Designing a minibinder against a Fur family regulator

A tyrosine on a helix, with a proline, a valine and an arginine nearby, marks this site on a Fur family transcriptional regulator from Gammaproteobacteria. All structures and binding effects here are model predictions, and none is an experimental finding.

Target sequence: MIKSMDGKAIQGQHNHRGCVDHALQTAEQICLKKDVRLTAIRRRVLELICANHKAIGAYELLDLFRVQDPKAKPVTIYRALDFLMAVGLVHKIESLNAFIGCLQAETQHKSAILICDQCKNAYEIDATSVYDSIFALSEAVQFRPQYLTLELHGLCASCSKV

Starting binder, 67 residues: QREERKDRIQFYYLERFLERIERNGGSEEARREFEEFLDLLDALEDDDSMSDEEYEEALREFFRRLQ

Here is the predicted structure of the unmutated complex.
């Protein structure tokens, strides 16, 4: 019963720099494949979004971006966000009005976002079967969906302890 | 001072435009409207004589026409 002492505790926590590097590598591959440019501004905005597991709002994102570019405006951030969302690298969390990086942008699965209301960490899970079921139900009543988002609010394991 | 208020006004409308694009499935019409709004923002940034209230009214009127 010493698994947790074998360095597992460190590996149980996400390496933020490793997650950022993976997101940036994924972004380079996606942009190359789609023949679009990952400009320096777009890359930096993605980097800032992926620096944590927490969702980040546009105000905070601009404040962080202005550390290196004091002249940046909200439109600077939103142009980048629009691009990053269109290529699937960033998700908007509607209930928080905040943004997260998509760790599984290379795959063709549909995700649900789990949000801890206490620590504000966000998690992505594969929800393809749930999307398929909802679309089938909507088709049965001849409803034509234009978009669907699945967001669950709750408490993560750490925040739900007694 | 004046730049901080313009930031808040920009955030408000840019956020609503992004919501509009997403809720329309990223339609070309919604994206074209967004591009027109960005052109408006660029034009207004060159007008230093405009008060914050006039700035906000210009953005509000543009957005109202889309409704």

The binder meets the target with its first two helices. Each round edits the template, meaning the best design so far, and is compared with it.

Problem 1. What do R8L and F11I, both in the binder's first helix, do?

Solution. Predicted affinity holds about level, and the template stays. L8 rests on target Y59, which arginine only grazed. I11 keeps target Y59, P74 and Y78 but loses the ring's reach to A58 and L62. Gain and loss may cancel.

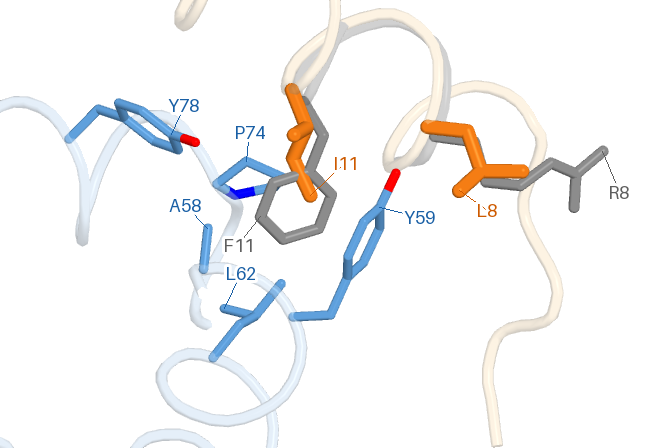
F11I and R8L beside target A58, Y59, L62, P74 and Y78, with old side chains gray, new ones orange and target residues blue. Throughout, dashed lines are the polar contacts of just the one model drawn; a bond that most other predictions lack is treated as absent in the text.

Problem 2. How does the binder fare with E15M and E22S in the same helix?

Solution. Predicted affinity falls sharply. E15 lay against target Y78 and hydrogen-bonded to N97, while E22 sat near the like-charged target E94. Methionine cannot readily replace that bond, but with no reliable pose for the variant, the cause is uncertain.

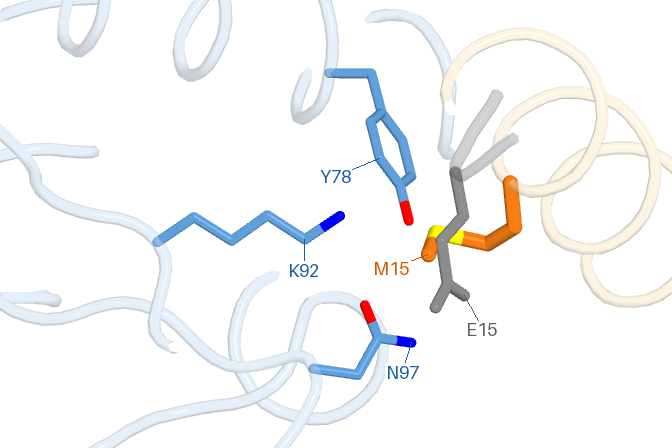
E15M with target Y78, K92 and N97.

Problem 3. What follows from L18M and E22L, a helical turn apart?

Solution. Predicted affinity rises, and both edits enter the template. Flexible M18 keeps leucine's contacts with target Y78, D82 and M85 and extends to L81 and F99. L22 removes the acid near target E94 and settles on M85 and Y147. Fuller nonpolar packing and less repulsion may both contribute.

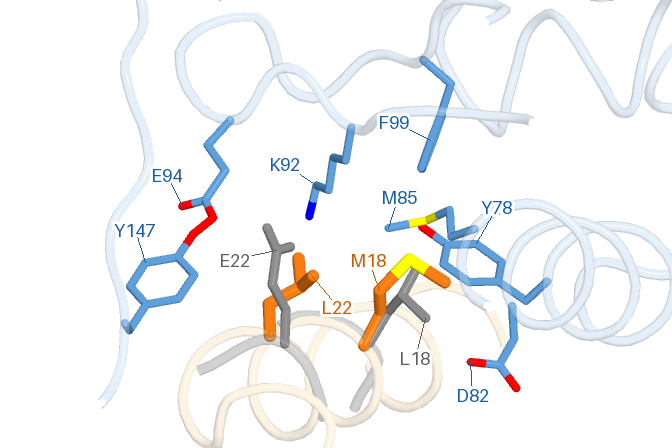
L18M and E22L among target Y78, D82, M85, K92, E94, F99 and Y147.

Problem 4. What happens with E15N in the first helix and F34H in the second?

Solution. Predicted affinity falls steeply. The shorter N15 loses the hydrogen bond to target N97, while H34 still lies on target D82, as phenylalanine did. Binder E3, L14 and M18 also lose contacts, suggesting a wider disturbance.

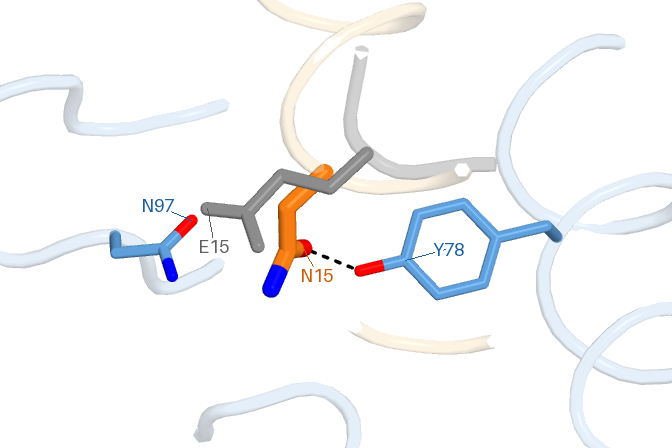
E15N near target Y78 and N97.

Problem 5. Do the first-helix edits L14R and R23Y help or hurt?

Solution. Predicted affinity falls far below the template's. L14 covered target P74, V75 and Y78, a nonpolar patch likely to disfavor a charge. R23 formed a salt bridge with target E94, which tyrosine cannot do, and lay on Y147. No dependable pose emerges to test either explanation.

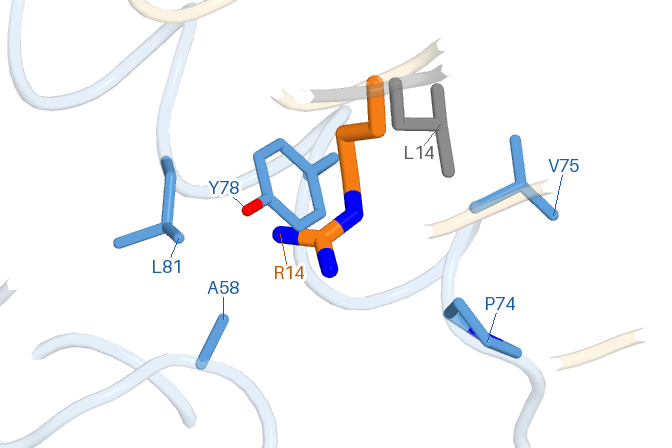
L14R, laid onto the earlier design's pose, with target A58, P74, V75, Y78 and L81.

Problem 6. What is the effect of L14I with L22Y?

Solution. Predicted affinity falls. Isoleucine branches nearer the backbone than leucine, and here it keeps target P74 and Y78 but misses V75. Y22 leaves target M85, keeps Y147 and adds E94 and T149. Binder E15 switches its hydrogen bond from target N97 to Y78. The new contacts apparently fail to repay the losses.

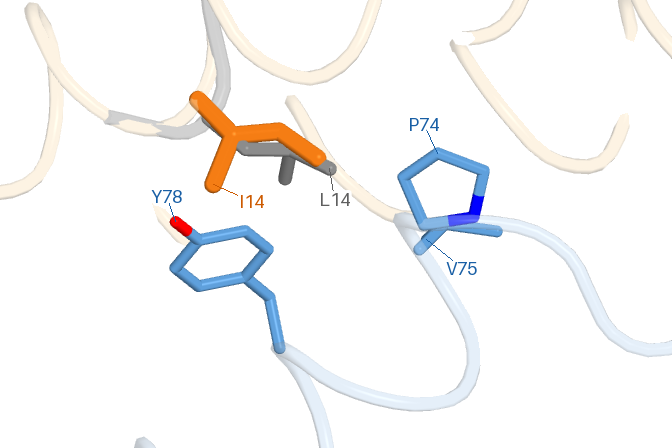
L14I against target P74, V75 and Y78.

Problem 7. How do F11W and R23V change the outlook?

Solution. There is a large fall in predicted affinity. W11 touches the same target residues as F11, so its contacts reveal no fault. V23 gives up the salt bridge to target E94 and only brushes Q146 and Y147. That loss may matter, though the bulkier ring could also contribute.

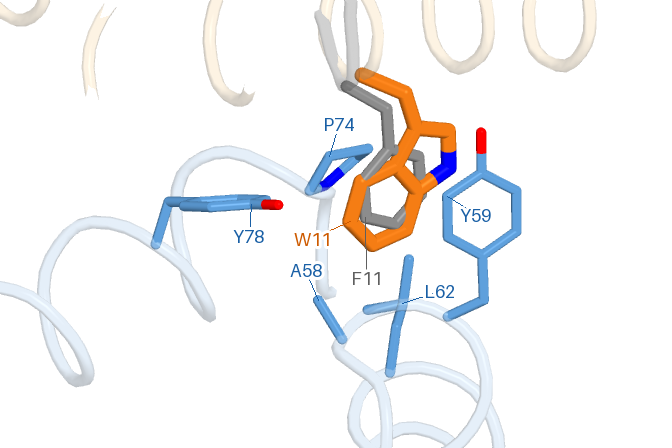
F11W among target A58, Y59, L62, P74 and Y78.

Problem 8. What comes of L38F in the second helix and E57A in the third?

Solution. Predicted affinity rises, and both edits are carried forward. L38 rested on target R79, whereas the broader F38 also covers V75 and Y78. Position 57 has no lasting target contact before or after. The ring is thus the likelier cause, although it is not tested alone.

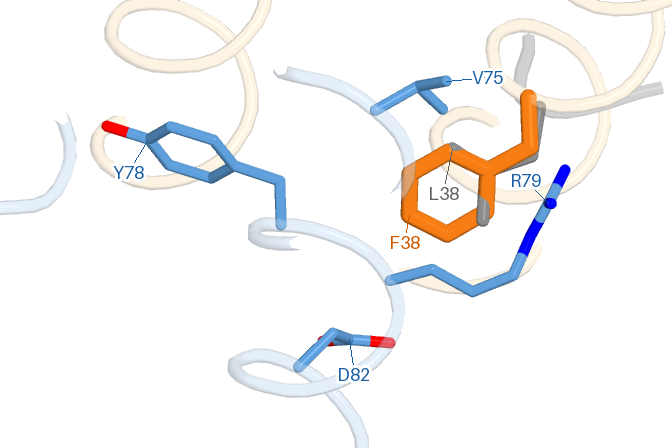
L38F with target V75, Y78, R79 and D82.

Problem 9. Where do L14T and the second-helix edit E45D leave the binder?

Solution. Predicted affinity falls a long way. Small, polar T14 keeps target Y78 but loses P74 and V75, and binder M18 withdraws from target L81 and F99. D45, like the glutamate before it, only skims the target near K73. An underfilled nonpolar patch seems the better explanation.

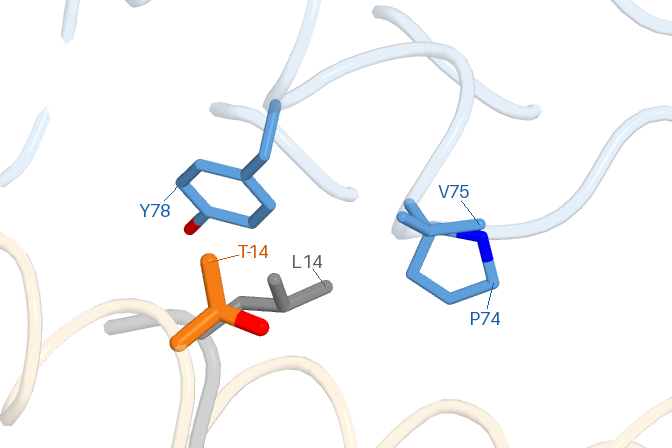
L14T beside target P74, V75 and Y78.

Problem 10. What about L14M combined with R23I?

Solution. Predicted affinity falls. M14 is nonpolar and retains target V75 and Y78, yet misses P74. I23 cannot form arginine's salt bridge with target E94 and scarcely reaches Y147. Either loss could account for the result.

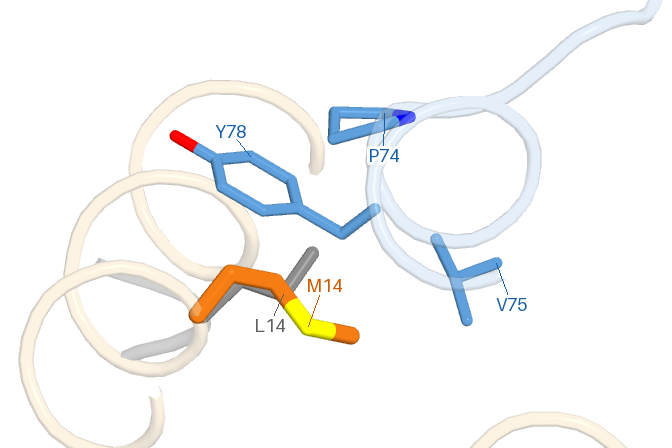
M14 replacing L14 near target P74, V75 and Y78.

Problem 11. What do L22R and G25F, in the loop after the first helix, bring?

Solution. Predicted affinity falls heavily. R22 gains a salt bridge to target E94 and a hydrogen bond to Y147, and F25 lies on Q146 and Y147, where glycine hardly reached. However, position 22 leaves target M85, binder M18 loses target L81, and binder F38 loses target Y78. The lost packing may outweigh the gains, or the loop may need glycine's flexibility.

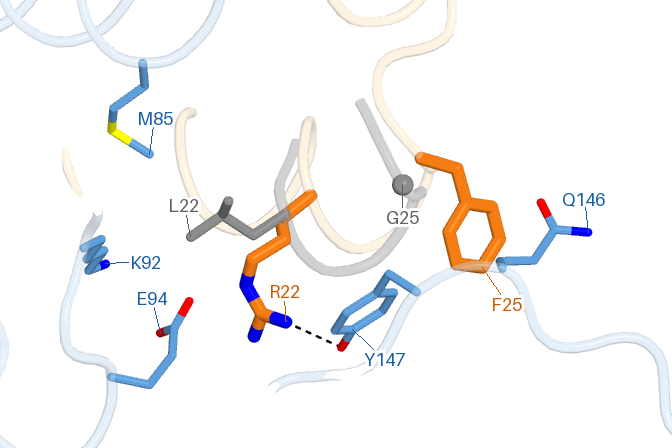
L22R and G25F with target M85, K92, E94, Q146 and Y147.

Problem 12. How does the binder respond to E3N near its start and L41A in the second helix?

Solution. Predicted affinity falls. Neutral N3 loses the salt bridge to target K73, and A41 is too short to cover target V75 as leucine did. A new salt bridge from binder E35 to target R79 evidently does not compensate.

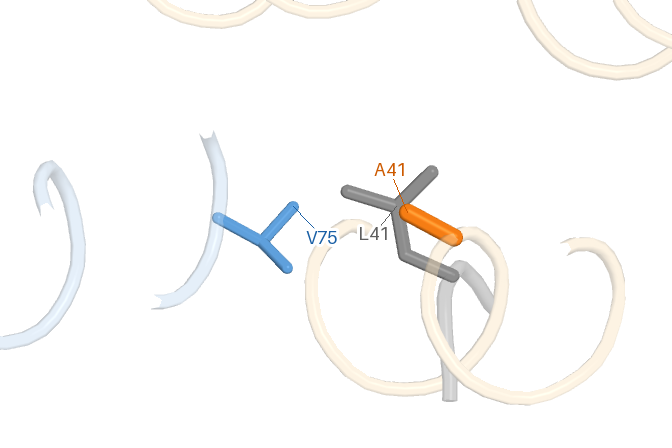
L41A opposite target V75.

Problem 13. What results from I21L and N24S, late in the first helix?

Solution. Predicted affinity rises, making this the new template. Position 21 only grazes target D82 either way, and S24 just reaches target Q146, where asparagine had no stable contact. These contacts do not explain the gain, though leucine's greater preference for helices might.

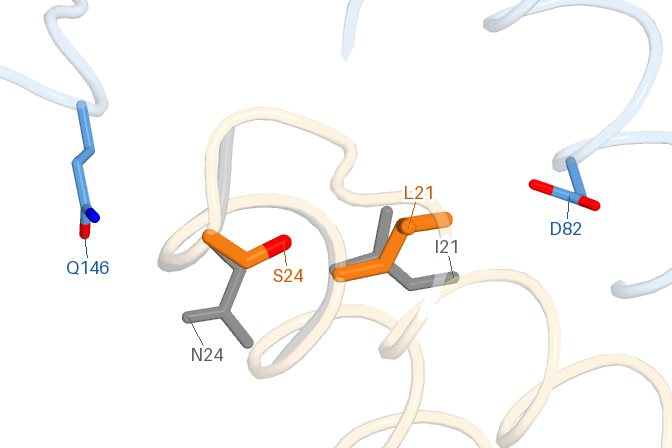
I21L and N24S near target D82 and Q146.

Problem 14. What happens when L14V accompanies G25N?

Solution. A steep fall in predicted affinity follows. The shorter V14 holds target Y78 but loses P74 and V75, as threonine did, suggesting that being nonpolar is not enough. N25, like glycine, merely brushes target Q146, but nearby binder L22 loses target Y147 and binder R23 loses its salt bridge to target E94.

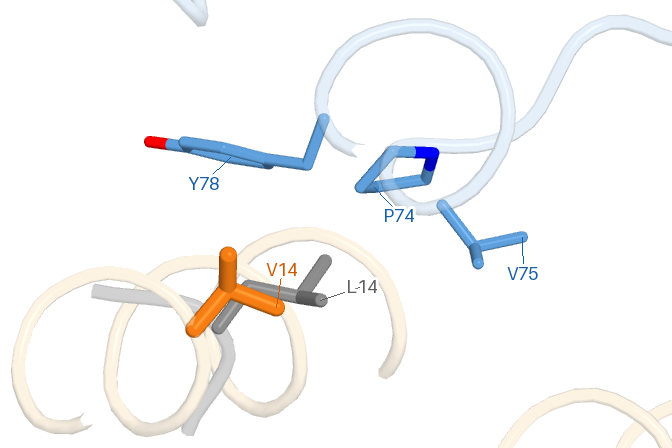
L14V with target P74, V75 and Y78.

Problem 15. How do L22H and L41K fare?

Solution. Predicted affinity falls sharply. L22 lay on target M85 and Y147, and L41 on target V75. A polar ring and a charged chain probably suit these surfaces poorly, but the variant has no trustworthy pose to confirm it.

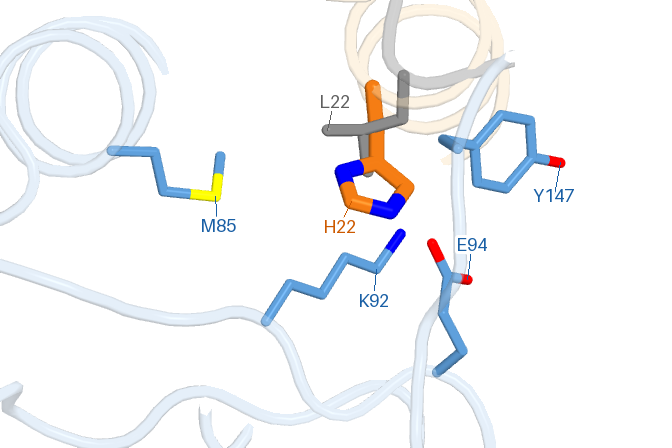
L22H near target M85, K92, E94 and Y147.

Problem 16. What does F34H do when paired with E15Q?

Solution. Predicted affinity falls. Q15 matches glutamate's length and keeps the hydrogen bond to target N97, while H34 largely leaves target D82. Salt bridges from binder R23 to target E94 and binder R31 to target D82 disappear. The retained bond may explain why the fall is milder than in round 4, though the templates differ.

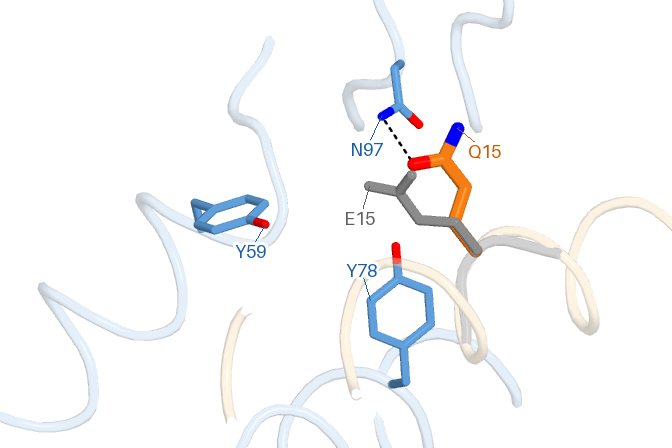
E15Q with target Y59, Y78 and N97.

Problem 17. What is the outcome of L14G with E45L?

Solution. Predicted affinity falls greatly. Lacking a side chain, G14 abandons target P74 and V75 and scarcely meets Y78, and glycine may also weaken the helix. L45 loses the contact that glutamate makes with target K73 in this template.

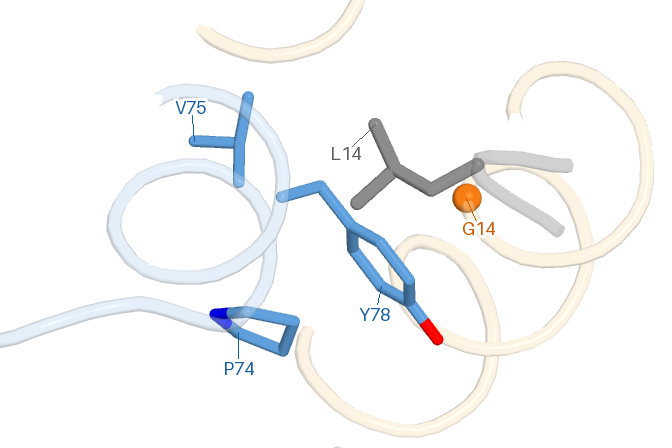
L14G facing target P74, V75 and Y78.

The best design is the template from round 13, carrying L18M, I21L, E22L, N24S, L38F and E57A. Its modelled interface is confident, and its predicted affinity is far above the starting binder's.

Final sequence: QREERKDRIQFYYLERFMERLLRSGGSEEARREFEEFFDLLDALEDDDSMSDEEYEAALREFFRRLQ

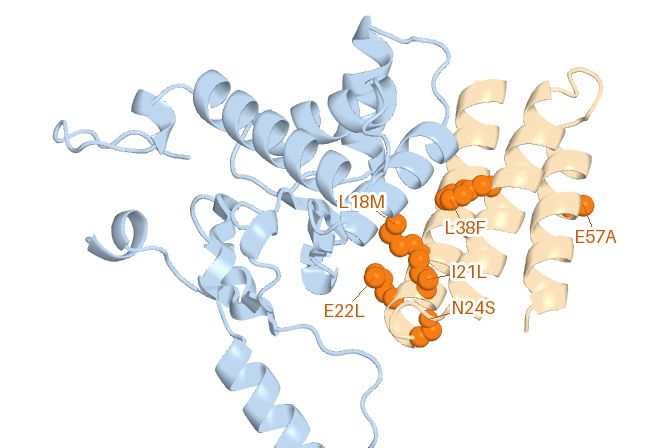
The final complex, with the target pale blue, the binder pale orange and side chains that differ from the start as orange spheres.

The predictions favor a binder that surrounds target Y78 with well-fitting nonpolar side chains. Binder L14 spans target P74, V75 and Y78, and every design replacing it fares worse, least so with the similarly sized isoleucine and methionine. Binder F11 reaches target A58, Y59 and L62, although isoleucine is tolerated alongside R8L. Methionine at 18 and leucine at 22 cover target M85, F99 and Y147 between them, while phenylalanine at 38 and leucine at 41 cover target V75.

Around this core, the predictions favor keeping binder E15 for target N97, R23 for target E94, and E3 and E45 near target K73. The salt bridges from binder D7, R31 and D42 to target R66, D82 and R79, respectively, persist but are never edited. Since all edits come in pairs, single-position preferences remain inferences. With that caution, the predictions advise against small or charged residues at 14, polar ones at 22, histidine at 34, replacing G25, and trading core packing for extra contacts at the rim.